The target is the head-to-tail stopper from an unclassified Caudoviricetes virus.

Target sequence: MIETTRKCDGSCGDTSPHDSHLTDAGEAAYSISPALFDSVPVTIAAICWLGGAGAATGVINWILQNGGTATWEEGHVVPVPETVSKDSLLNTPIYETEGLYIQTLEGRMKASPGDWIIRGTEGEFYPCKPSVFERKYKNHVPQEIKEKS

Starting minibinder: GPPRWRILSVEPFTDPKTGYEYAELRLRRVDDPGDEQTRYVPFSRMDQLRANRDTPITEADLEILERFRRRPQ

A model of the two together, with the target as the first chain:
Amino acid sequence: MIETTRKCDGSCGDTSPHDSHLTDAGEAAYSISPALFDSVPVTIAAICWLGGAGAATGVINWILQNGGTATWEEGHVVPVPETVSKDSLLNTPIYETEGLYIQTLEGRMKASPGDWIIRGTEGEFYPCKPSVFERKYKNHVPQEIKEKS
Amino acid sequence: GPPRWRILSVEPFTDPKTGYEYAELRLRRVDDPGDEQTRYVPFSRMDQLRANRDTPITEADLEILERFRRRPQ
């Protein structure tokens, strides 16, 4: 994505020579150009859940203390629901792996062992795969701790 | 009766914000071939869906799959 900061400074409203000024390709019209902006860096809190009920309890307590909801489920066989007809492709049980289930604005989402649990800037909780997390975040370095420059 | 859907494709879909994977189902209604839809269900069902591509799926079955993306309360 390209960010721009250029703004029309109002000189384009003058009907004198710069209105007749031709540049690339003979374009002499009143010019409105996009401005460039940088995004503000965002600091979030996150915990990597390595799996297991014990670590899940710690993450769940953190979520509960901050207004969220989550539960942990061990791995289990998902039975065929009684309402599924014999001819349904769902008429075979599957195995569901261990998960930490987090209530998000888009519904309950399952985190797998190794996933990061993020508290976003709006206070919302959601899981994030480690590969994506490592591309988007690094440890926060408070200003007073930085090395002398 | 309730709609039945023919599976046109089952492909992985990855949410770029989180890396979370889904099974992307492209569906066509059996009794209305002009009605095509895309649904997102848990990635854990990929093998089951691909193995059963020729089996039409009902709206009730889709609701079950979509519920398992989220744990019901």

All structures and binding effects here are computed and would need experiments to confirm them.

The first mutant carries R45K in the binder's first helix, where Arg45 rests against the target's Ile94. The mutation is predicted to be damaging. No reliable binding pose emerges, which suggests that positive charge alone cannot replace arginine, with its broad, flat tip.

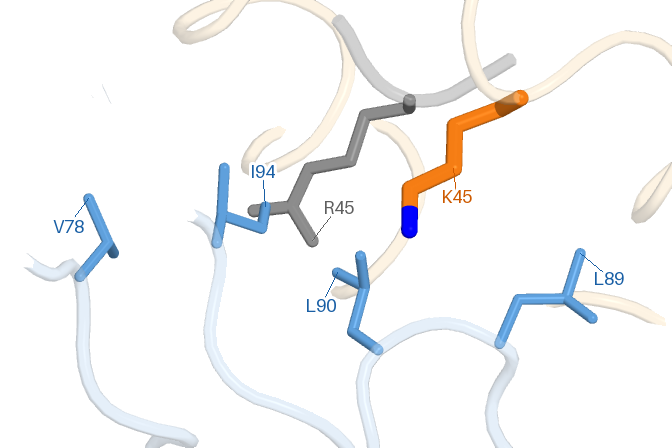
R45K near target Leu90 and Ile94, with the old side chain gray, the new one orange and target residues blue. In every panel, a dashed line is a polar contact in that particular model; some don't hold up in repeat predictions, and the text doesn't count them.

R45M replaces the same Ile94 contact with an uncharged, flexible side chain. Predicted binding is weaker than for the starting design, which remains the running best. The placement is again uncertain, so hydrophobicity alone does not seem sufficient either.

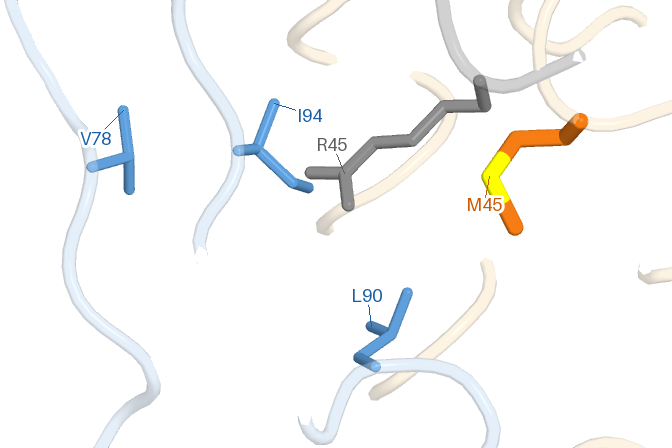
R45M beside target Val78, Leu90 and Ile94.

Next come Y22E, L65N and R71K. Binder Tyr22 grazes target Met109, Leu65 lies against Leu90, and Arg71 meets the like-charged Arg108. This mutant is predicted to bind more weakly and has no dependable pose. Making a hydrophobic contact polar at position 65 may contribute, but the effects cannot be separated.

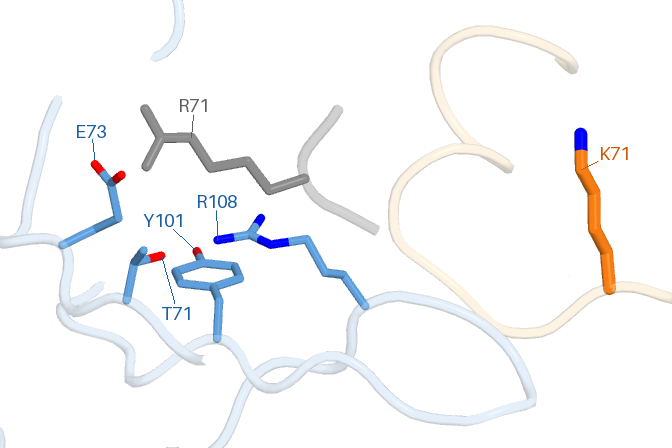
R71K overlaid on the earlier pose, near target Tyr101 and Arg108.

L65A and R71S revisit the Leu90 and Arg108 contacts, together with Q48E. Binder Gln48 touches target Leu89 and Leu90 and hydrogen-bonds to the backbone of Leu89 and Thr92. Predicted binding is much weaker, with no clear pose. Any relief of repulsion from Arg108 may be outweighed by shrinking Leu65 and putting a charge beside the target's leucines.

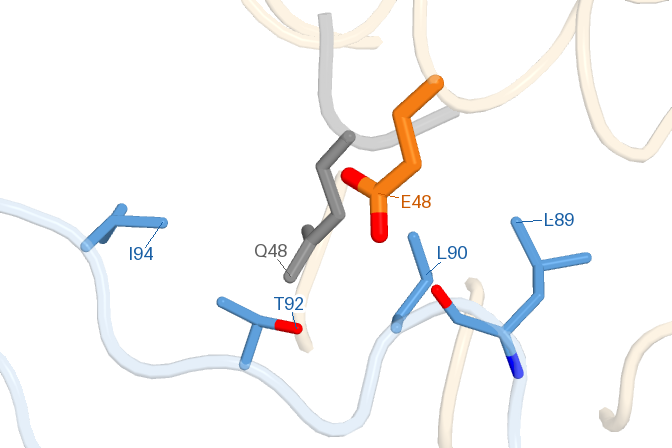
Q48E among target Leu89, Leu90, Thr92 and Ile94.

Another mutant combines Y20R, R45Y and P72A. Tyr20, on the binder's second strand, contacts target Met109, Lys110, Pro127 and Lys129 and hydrogen-bonds to the Lys110 backbone. Arg45 meets Ile94, and Pro72 only brushes Arg108. The combination is predicted to be highly advantageous and becomes the running best.

The binder shifts position. Arg20 hydrogen-bonds to the backbone of target Glu106 and Arg108 while touching Met109, Tyr45 lies on Ile94, and Ala72 stays peripheral. Binder Lys17 and Thr18 leave Tyr126, and Lys17 loses its bond to Lys136. In exchange, Thr18 reaches Glu106, Glu21 forms a salt bridge with Lys129, and Ser44 hydrogen-bonds to Glu96. The gain may reflect this whole rearrangement and cannot be assigned to one mutation.

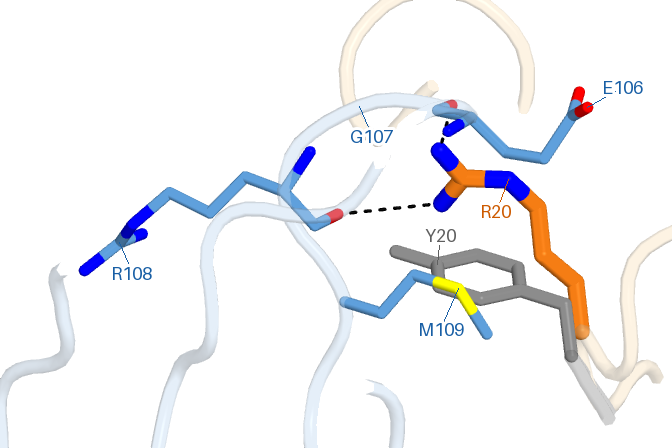
Y20R with target Glu106 through Met109, the old binder overlaid on the new pose.

On this new background, R20Y, E21R and T55E alter the binder's backbone-binding arginine, its salt bridge to target Lys129, and a contact with Leu89. The mutant is predicted to bind far more weakly. Its pose is unresolved, but losing Arg20's bonds and facing Lys129 with another positive charge are both plausible costs.

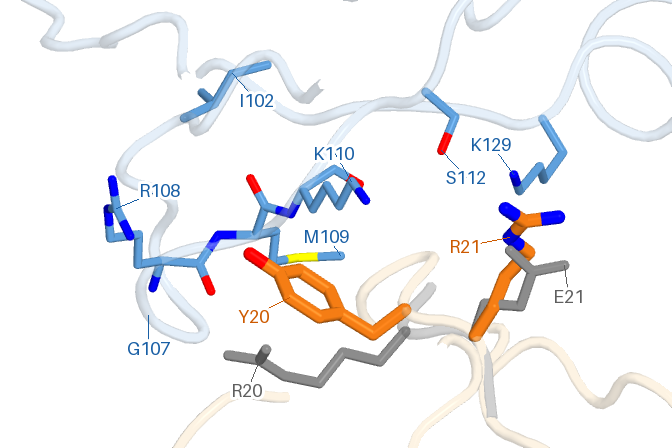
R20Y and E21R overlaid on the earlier pose, near target Arg108, Met109 and Lys129.

S44K changes the first-helix serine that hydrogen-bonds to target Glu96. Predicted binding is stronger, and Lys44 joins the running best. The lysine forms a salt bridge with Glu96 and also lies against Ile94. It probably suits this spot because its hydrocarbon stem can cover a nonpolar neighbor while its charged tip reaches the acid.

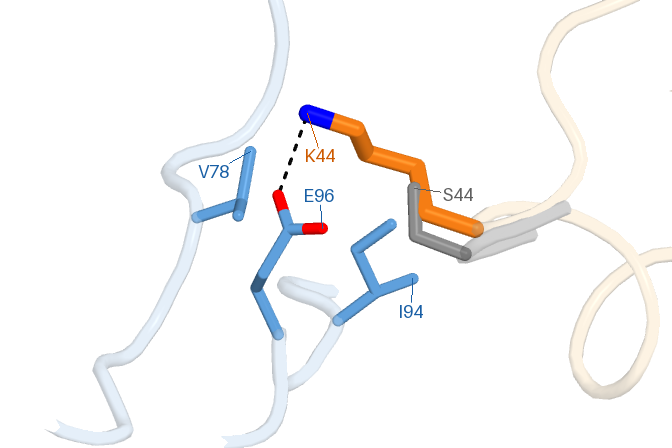
S44K beside target Val78, Ile94 and Glu96.

R20E reverses the charge of the binder residue that bonds to the backbone of target Glu106 and Arg108. This is predicted to be severely damaging, leaving no reliable pose. Glutamate cannot donate hydrogen bonds to backbone carbonyls, and Glu106 may also repel it.

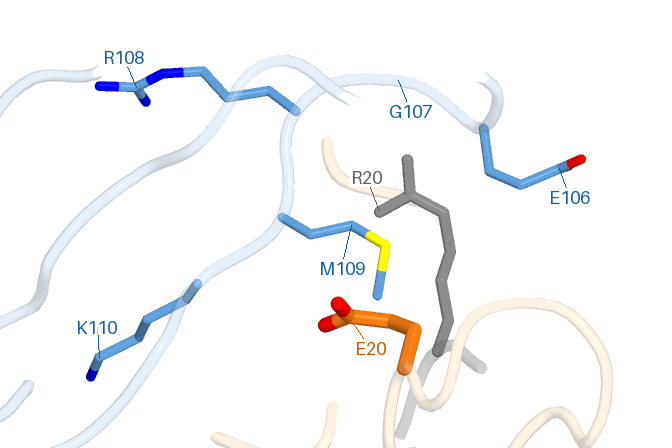
R20E overlaid on the earlier pose, beside target Glu106 through Lys110.

Y45I, Q48M and L65F are tested together. Binder Tyr45 touches target Ile94, Leu65 touches Leu90, and Gln48 touches both while bonding to the Thr92 backbone. Predicted binding is far weaker, and the binder cannot be placed with confidence. All the replacements are hydrophobic, so this patch seems to select for shape as well.

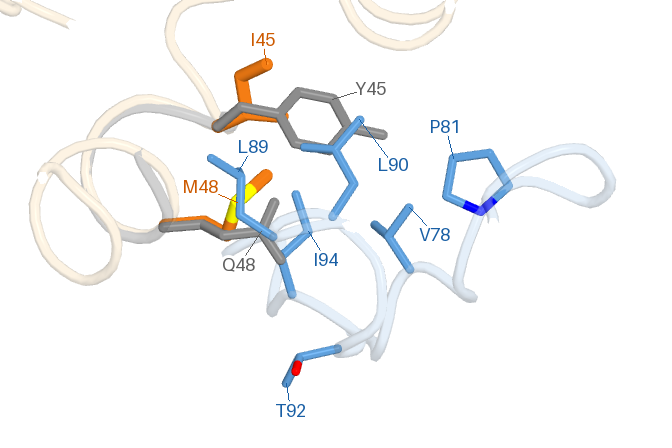
Q48M and Y45I overlaid on the earlier pose, near target Leu90, Thr92 and Ile94.

G19F enlarges a binder glycine that scarcely reaches target Met109, while N52M and T55M replace small polar residues touching Leu89. The mutant is predicted to bind much more weakly. Phe19 reaches Tyr126, Cys128 and Val132, and both methionines still meet Leu89, but binder Ile57 loses Leu89 and Ile64 loses Pro81. The added bulk may disturb the existing fit, showing that new contacts need not bring a gain.

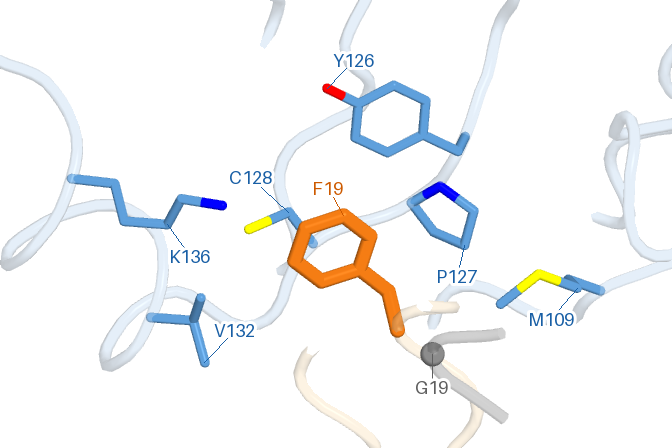
G19F near target Met109, Tyr126, Cys128 and Val132.

R20N shortens the binder's link to the Glu106 loop, accompanied by I57Y at a Leu89 contact and F68V at a Pro81 contact. The set is predicted to be very damaging and yields no trustworthy pose. Asparagine can donate hydrogen bonds but may lack the reach, and either other mutation could also upset the packing.

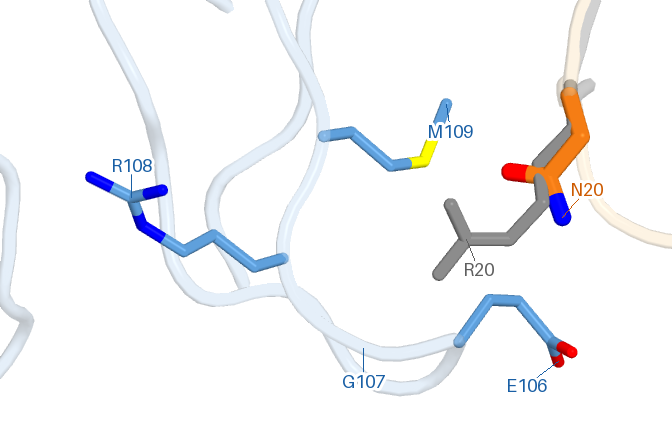
R20N overlaid on the earlier pose, beside target Glu106 through Met109.

R20K and F68L vary the same Glu106 loop and Pro81 contacts, joined by A72L at the fringe near target Arg108. The mutant is predicted to be tolerated, about level with the running best, which is kept. Lys20 retains the Glu106 backbone bond and the Met109 contact, though not the bond to Arg108. Leu68 only skims Pro81, Leu72 has no lasting contact, and binder Ile64 gains Val84. A long, positive hydrogen-bond donor appears to be what position 20 needs.

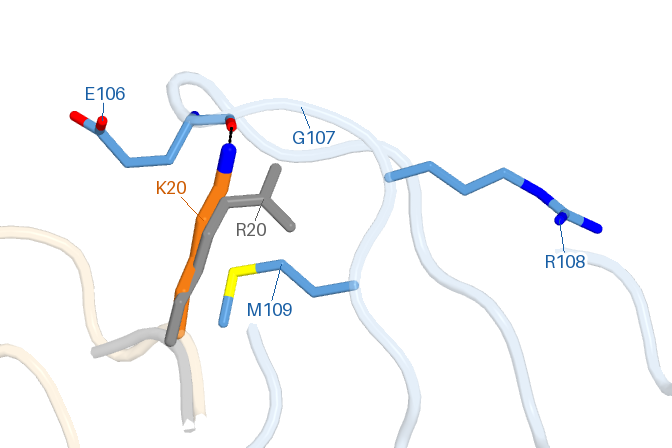
R20K beside target Glu106, Gly107, Arg108 and Met109.

Y45M, Q48I and I57E change binder residues that cover target Ile94, Leu90 and Leu89, including the glutamine bonded to Thr92. Predicted binding is much weaker, without a settled pose. Possible causes include losing the ring at 45, putting a helix-unfriendly beta-branched residue at 48, and placing a charge against Leu89.

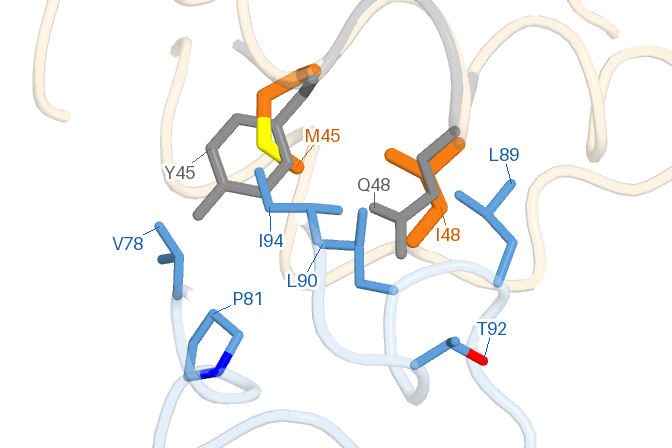
Q48I and Y45M overlaid on the earlier pose, near target Leu89, Leu90 and Ile94.

K44H replaces the binder lysine that spans target Ile94 and Glu96. This mutant is predicted to bind far more weakly, and its placement is uncertain. Histidine is shorter and mostly neutral, so it probably cannot maintain the salt bridge. Since serine supports a pose here, the rigid ring may also fit poorly.

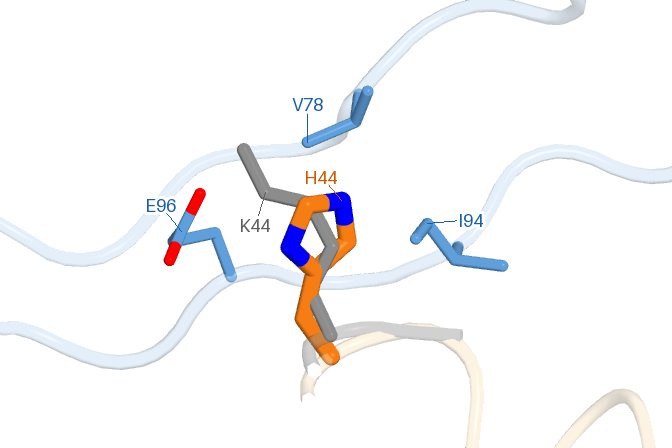
K44H overlaid on the earlier pose, beside target Ile94 and Glu96.

N52I changes a first-helix asparagine that rests on target Leu89. The mutation is predicted to be highly damaging, with no credible pose. Isoleucine might seem a natural partner for leucine, and the contacts do not explain the result, though its branched shape may crowd the site.

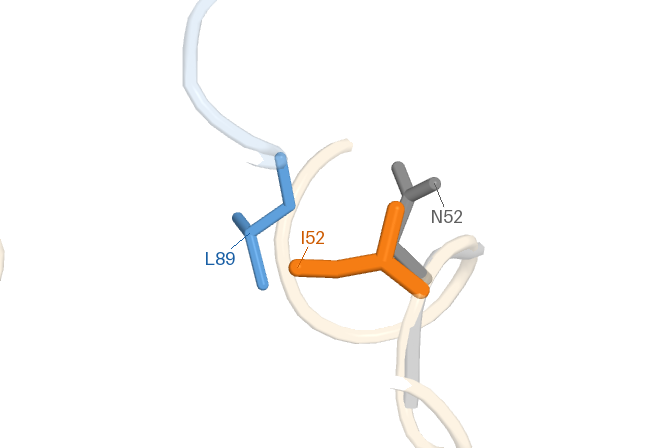
N52I overlaid on the earlier pose, next to target Leu89.

R20L, E21Q and F68Q alter the binder's bonds to the Glu106 loop, its salt bridge to Lys129 and its contact with Pro81. Predicted binding is far weaker. The pose shifts, with Leu20 moving to target Lys129, Gln21 making no lasting contact and Gln68 hardly reaching Pro81. Binder Thr18 trades Glu106 for a backbone bond with Lys129, Gln48 loses Ile94, and Ile64 loses Thr83. The charged pair at 20 and 21 probably helps hold the favored orientation.

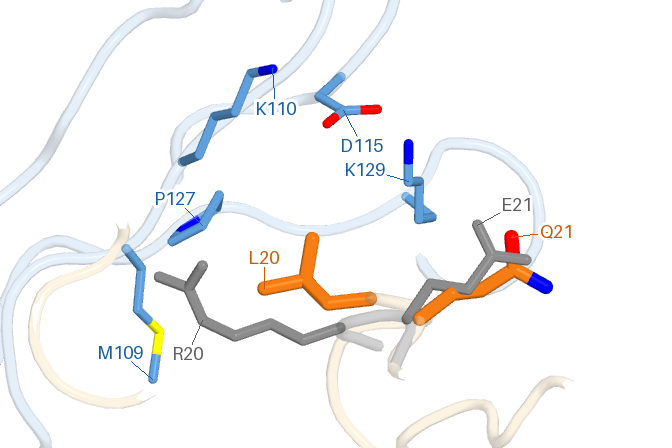
R20L and E21Q near target Met109 and Lys129, the old binder overlaid on the new pose.

Q48L replaces the glutamine that touches target Leu90 and Ile94 and bonds to Thr92. With it come P56I, at the edge of Leu89, and F68L, at Pro81. The mutant is predicted to bind more tightly and becomes the running best.

Leu48 gives up the hydrogen bond but keeps both hydrophobic contacts, while Ile56 and Leu68 touch the target only lightly. Binder Thr55 leaves Leu89, and Ile64 moves from Pro81 to Val84. Leucine may fit between Leu90 and Ile94 better than the methionine or isoleucine tried earlier, although no mutant isolates its effect.

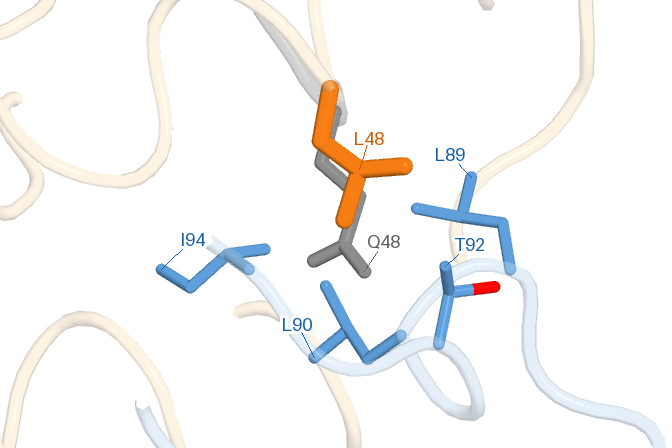
Q48L among target Leu89, Leu90, Thr92 and Ile94.

R20E and Y45W then change the binder's contacts with the Glu106 loop and Ile94, alongside R67A at a position with no steady target contact. This is predicted to be strongly damaging. Trp45 spreads across target Pro81, Leu90 and Ile94, and Leu48 gains Thr92, but Glu20 keeps only Met109 and loses the backbone bonds. R20E alone already carries a large predicted penalty, so tryptophan's own effect remains open.

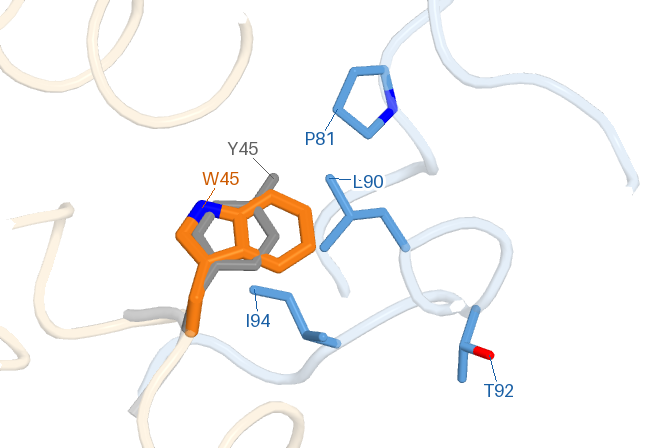
Y45W beside target Pro81, Leu90, Thr92 and Ile94.

Y45A removes the binder's aromatic ring from target Ile94. Predicted binding is much weaker, and no reliable pose remains. This single mutation supports the idea that a broad side chain is needed to cover that surface.

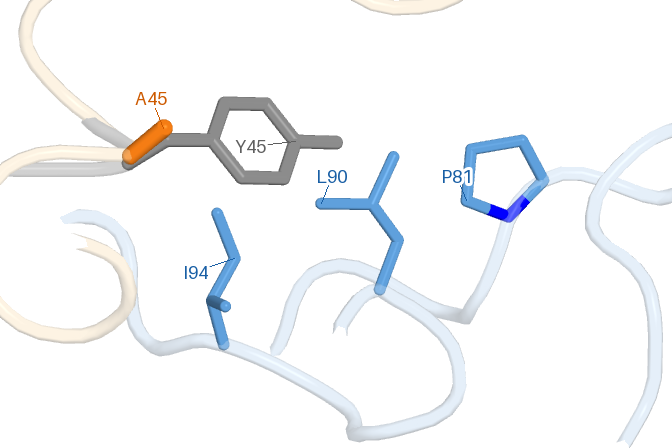
Y45A overlaid on the earlier pose, near target Pro81, Leu90 and Ile94.

The best design overall carries Y20R, S44K, R45Y, Q48L, P56I, F68L and P72A. It has a confidently modelled interface and is predicted to bind far more tightly than the starting design.

Final sequence: GPPRWRILSVEPFTDPKTGREYAELRLRRVDDPGDEQTRYVPFKYMDLLRANRDTIITEADLEILERLRRRAQ

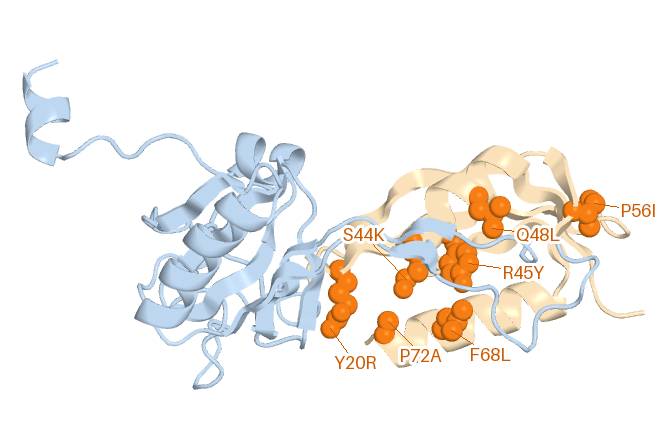
The final complex, with the target pale blue, the binder pale orange and side chains that differ from the start as orange spheres.

The predictions favor a binder that covers the target's hydrophobic Leu89, Leu90 and Ile94 with well-fitted side chains: tyrosine at 45, leucine at 48 and 65, isoleucine at 57 and a compact asparagine at 52. Beside these, binder Asp61 hydrogen-bonds to Ser88, and Ile64 rests on Thr83 and Val84.

Around that patch, they favor a long, positive donor at 20 for the Glu106 loop backbone, lysine at 44 for Glu96, and an acid at 21 for Lys129. Single mutations argue against glutamate at 20, histidine at 44, alanine, lysine or methionine at 45, and isoleucine at 52. Combined mutations suggest, less firmly, avoiding new charges against the target's leucines and adding bulk merely to make more contacts.